# Designing a nanobody against a hotdog fold thioesterase

A histidine, able both to pack with its ring and to form hydrogen bonds, marks this site on a hotdog fold thioesterase from Bacteroidota. All structures here are predicted, and the outcomes are computed from their interfaces rather than measured.

Target sequence: MTKEEKLAHFNAISTNTLMETLEIKYIDFGEDWVKASMPVNSRVHQPVGLLHGGATVALCESLGSGASMMFVDDPDKYVAVGIEISANHVRSITKGMVYCTGKIIHKGRSTHLWEMKVEDENGKLISFCKMTNMIVPRASKQK

Starting nanobody: QVQLQESGGGLVQAGGSLRLSCAASGNTDSIYYVGWYRQAPGKEREFVAAILDGGRAAYADSVKGRFTISRDNAKNTVYLQMNSLKPEDTAVYYCASSLGRYWGQGTQVTVSS

Numbering is sequential along each chain and follows no antibody scheme. The histidine, target H9, shares a helix with E5, A8, A12 and I13. Each design is made from and compared with the reference, the best binder so far.

## CDR3 and CDR1 at the target's loops

Q: What does the charge reversal R101E in CDR3 do?

A: It is predicted to be severely damaging. Binder R101 hydrogen-bonds to the backbone of target V72 and D73 and rests against D73 and P75. With glutamate, the nanobody cannot be placed reliably, plausibly because this aspartate-rich loop repels it.

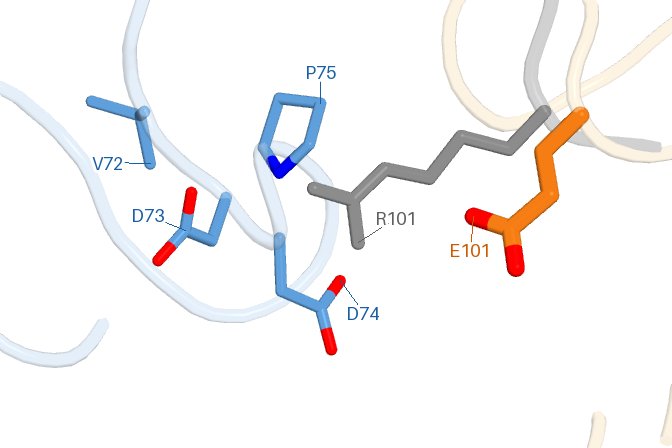
R101E, with the old side chain in gray, the new one in orange and target V72, D73, D74 and P75 in blue. The close-ups each come from a single predicted structure, whose polar contacts are dashed; the text follows the consensus of the predictions, so the two can differ.

Q: How does Y32L, replacing an aromatic ring in CDR1, fare?

A: The predicted effect is positive, and this design becomes the reference. Leucine keeps tyrosine's backbone hydrogen bond to target D76 and its contact with target R138, and adds packing against D76. Binder R101 also trades a backbone partner, target D73, for M70.

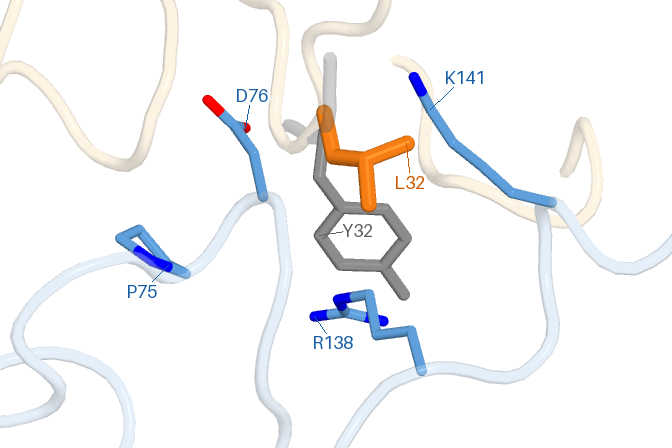
Y32L beside target P75, D76, R138 and K141.

## CDR2 at the end of the helix

Q: What follows when A58G removes a methyl group from CDR2?

A: A stronger binder is expected, and the mutation is carried forward. Alanine sits against target A12 and I13, whereas glycine only grazes these and T15. Some CDR1 packing is lost, but binder Y33 and Y37 reach target H9, and the backbone of binder S30 bonds to target R138. The extra room may let the nanobody settle differently.

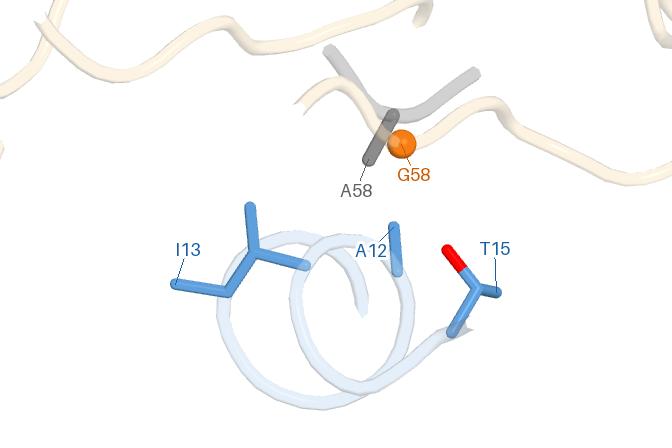
A58G with target A12, I13 and T15.

## The middle of CDR3

Q: What is the effect of making CDR3 more hydrophobic with S98I?

A: The design is far less likely to bind, by the model. Serine hydrogen-bonds to target D76, while isoleucine merely lies against P75 and D76. The backbone bonds from binder S30 and L32 disappear too. The aspartate probably needs a polar partner here.

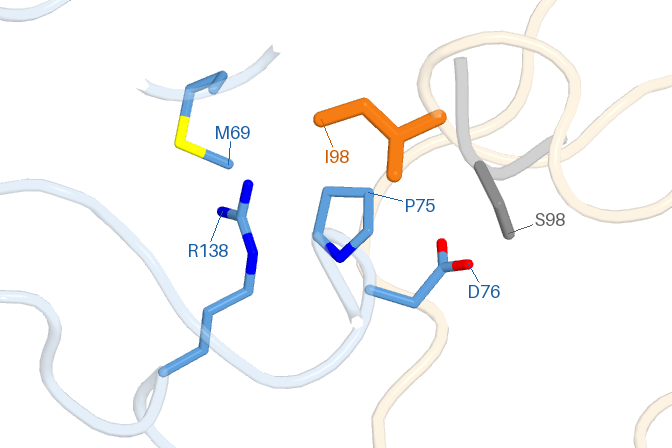
S98I among target M69, P75, D76 and R138.

Q: And stiffening CDR3 with G100P?

A: The predicted effect is strongly negative. Proline packs against target M1, which glycine only brushes, but binder Y37 loses its bond to target H9 and binder L52 leaves target I13. Proline's restricted backbone may disturb the wider fit.

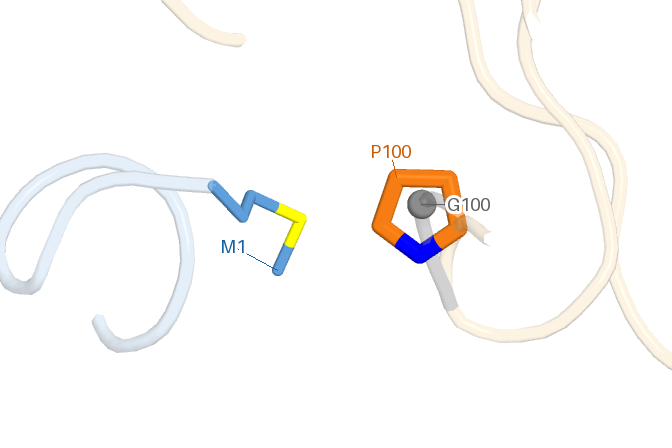
G100P next to target M1.

## CDR1 between target H9 and R138

Q: How does Y33M in CDR1 compare with the reference?

A: It is predicted to be tolerated, with no gain, so tyrosine stays. Both side chains lean on target H9, which gains a contact with binder A50 and loses one with binder L99. The aromatic ring appears dispensable.

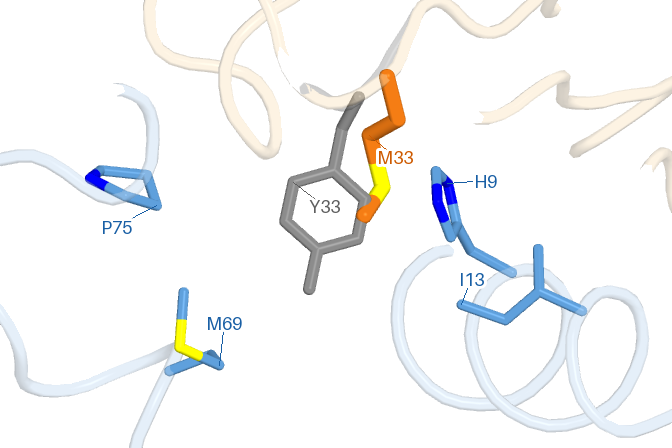
Y33M with target H9, I13, M69 and P75.

Q: What happens when L32V shortens the neighboring side chain?

A: The design is level by the score, and leucine remains. Valine preserves the backbone bond to target D76 and the packing on R138, and also rests on D76. Target R138 loses its links to binder S30 and D53 but bonds to binder Y33, changes that may cancel out.

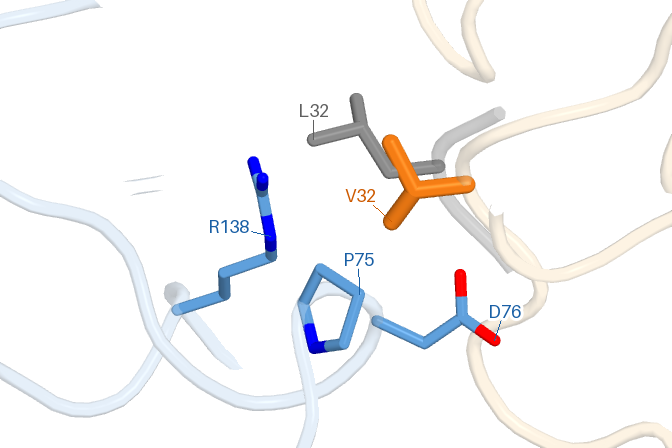
L32V near target P75, D76 and R138.

Q: What about S30T, which adds a methyl group in CDR1?

A: The predicted effect is neutral, leaving the reference unchanged. Serine and threonine both bond to target R138 through their backbone, which may explain why either serves.

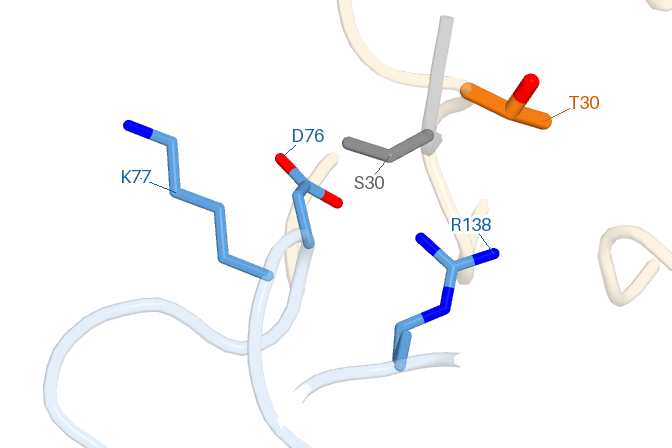
S30T alongside target D76, K77 and R138.

## CDR2 around target I13

Q: How does A50Q, a longer polar side chain in CDR2, perform?

A: It is expected to give a weaker binder. Alanine hardly reaches target H9 and I13, whereas glutamine packs against both and hydrogen-bonds to H9. Binder D53 also gains a salt bridge to target K141. However, binder Y37 loses its bond to the histidine, so glutamine may displace a better partner.

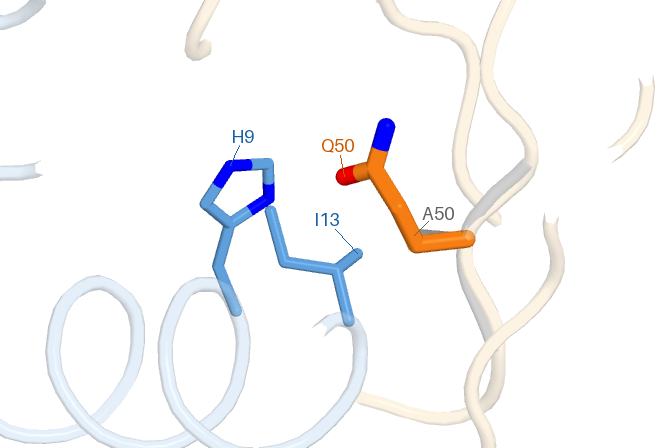
A50Q beside target H9 and I13.

Q: What comes of R56H, also in CDR2?

A: It is predicted to be advantageous and joins the reference. Arginine hydrogen-bonds to the backbone of target T15 and N16. Histidine bonds to that of I13 and T15 and also packs against I13. Its compact ring may suit the helix end well enough to offset a lost bond between binder Y37 and target H9.

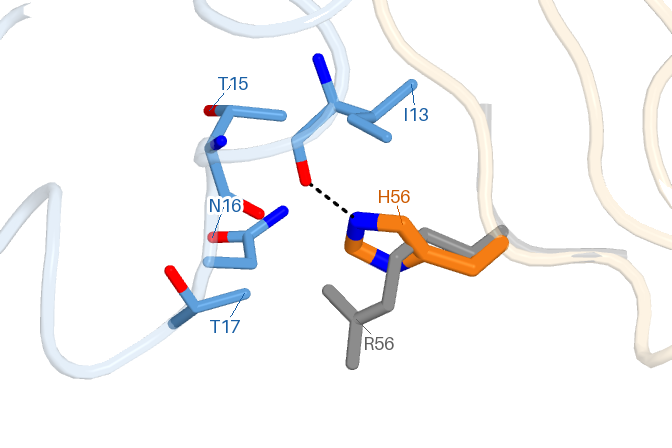
R56H with target I13, T15, N16 and T17.

## CDR1 near the target's tail

Q: What does lengthening an acidic CDR1 side chain with D29E do?

A: Binding is about equally likely, by the model, and aspartate is retained. It has no consistent target contact, and glutamate only skims target S140, suggesting a peripheral position.

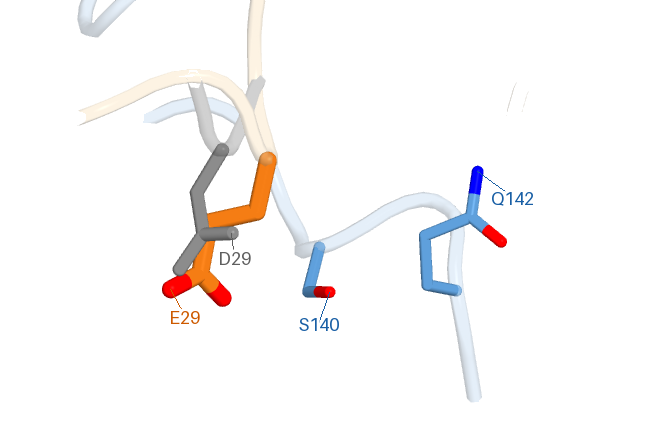
D29E near target S140 and Q142.

## Along the helix and the acidic loop

Q: How does the design respond to L52A in CDR2?

A: It is far inferior by the score. Alanine still touches target I13, as leucine does, but binder H56 loses its bond to that residue's backbone. Binder S30 and L32 lose their backbone bonds as well. Leucine's hydrophobic bulk may hold both CDRs in position.

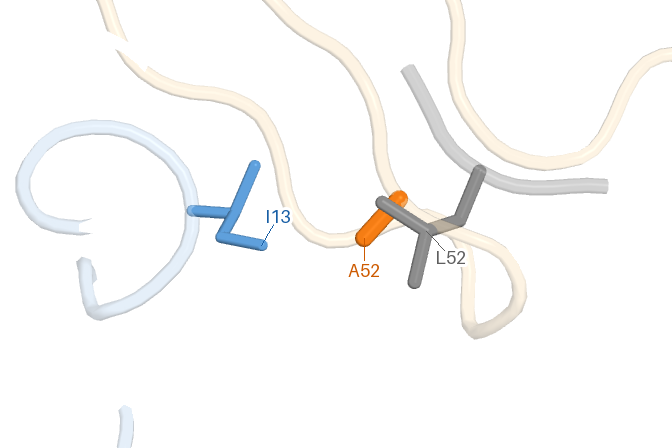
L52A next to target I13.

Q: What happens when R101A removes a charge from CDR3?

A: The predicted effect is negative. In the current reference, arginine bonds to the backbone of target D73 and lies against D74, forming a salt bridge. Alanine makes no lasting contact. Together with R101E, this suggests that positive charge suits the loop best and negative charge least.

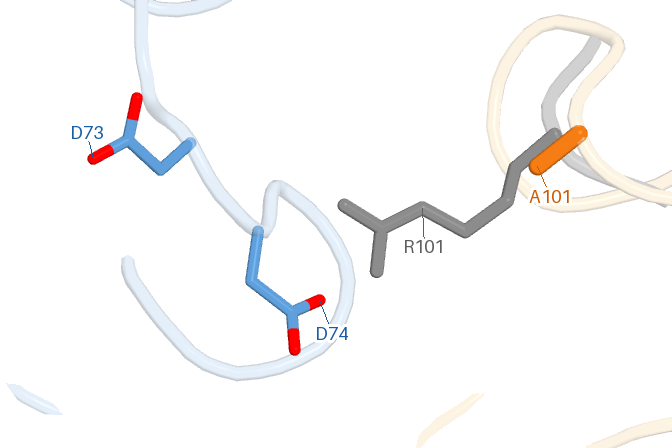
R101A with target D73 and D74.

Q: What results from G58T, a branched side chain in CDR2?

A: A much weaker binder is expected. Glycine lightly touches target A12, I13 and T15, while threonine yields no dependable arrangement of the complex. Since glycine also outperforms alanine, crowding is a likely cause.

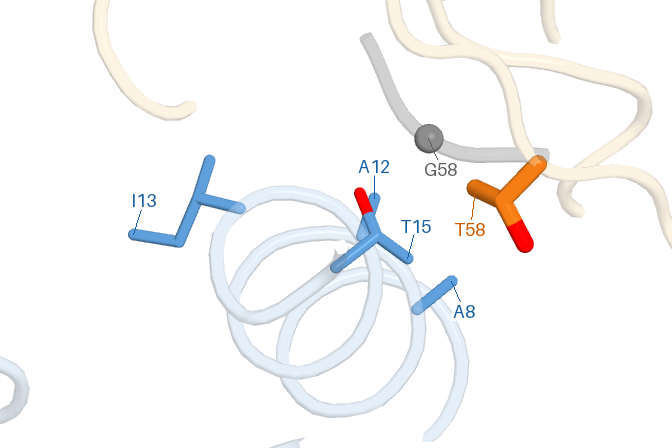
G58T beside target A8, A12, I13 and T15.

Q: How does L32Y, restoring the original CDR1 residue, fare?

A: It is predicted to be tolerated, without benefit, so leucine stays. Tyrosine keeps the backbone bond to target D76 and the contact with R138 and adds packing on D76, while binder S30 and D53 lose their links to R138. Leucine's earlier advantage seems to depend on context, and the contacts do not explain why.

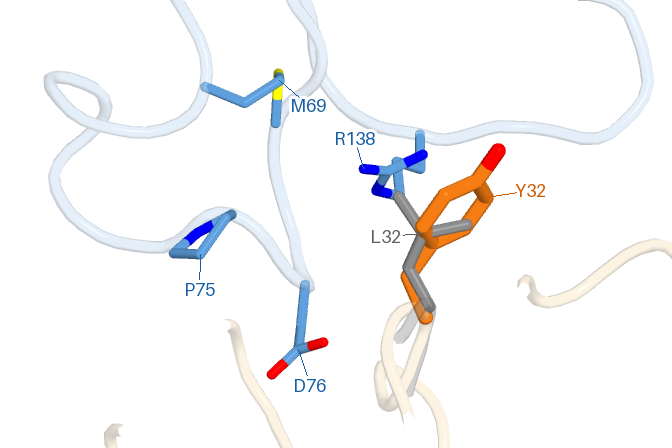
L32Y among target M69, P75, D76 and R138.

## The whole interface

The best design is Y32L/A58G/R56H. It is far more likely to bind than the starting nanobody, by the model, and its interface is predicted with confidence.

Final sequence: QVQLQESGGGLVQAGGSLRLSCAASGNTDSILYVGWYRQAPGKEREFVAAILDGGHAGYADSVKGRFTISRDNAKNTVYLQMNSLKPEDTAVYYCASSLGRYWGQGTQVTVSS

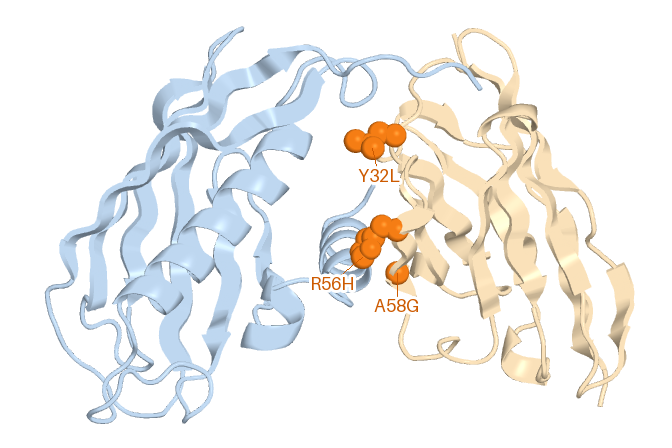
The final complex, with the target in pale blue, the binder in pale orange and Y32L/A58G/R56H as orange spheres.

Along the target's helix, the predictions favor a bulky hydrophobic residue at binder position 52 and histidine at 56, both against target I13, with alanine at 50 and glycine at 58. At the acidic loop, they favor a small hydrogen-bond donor at binder position 98 for target D76 and arginine at 101 for target D73 and D74. CDR1 is more permissive, perhaps because its positions 30 and 32 bond through the backbone.

Binder F47 covers target A8, H9 and A12, binder L99 meets target H9, M69, M70 and P75, and binder Y37 and R45 engage target E5. No mutation tests these four positions.

The predictions disfavor removing or reversing the binder's charge at 101, shrinking 52, enlarging 50 or 58, and placing isoleucine at 98 or proline at 100, even where the new side chain gains contacts of its own.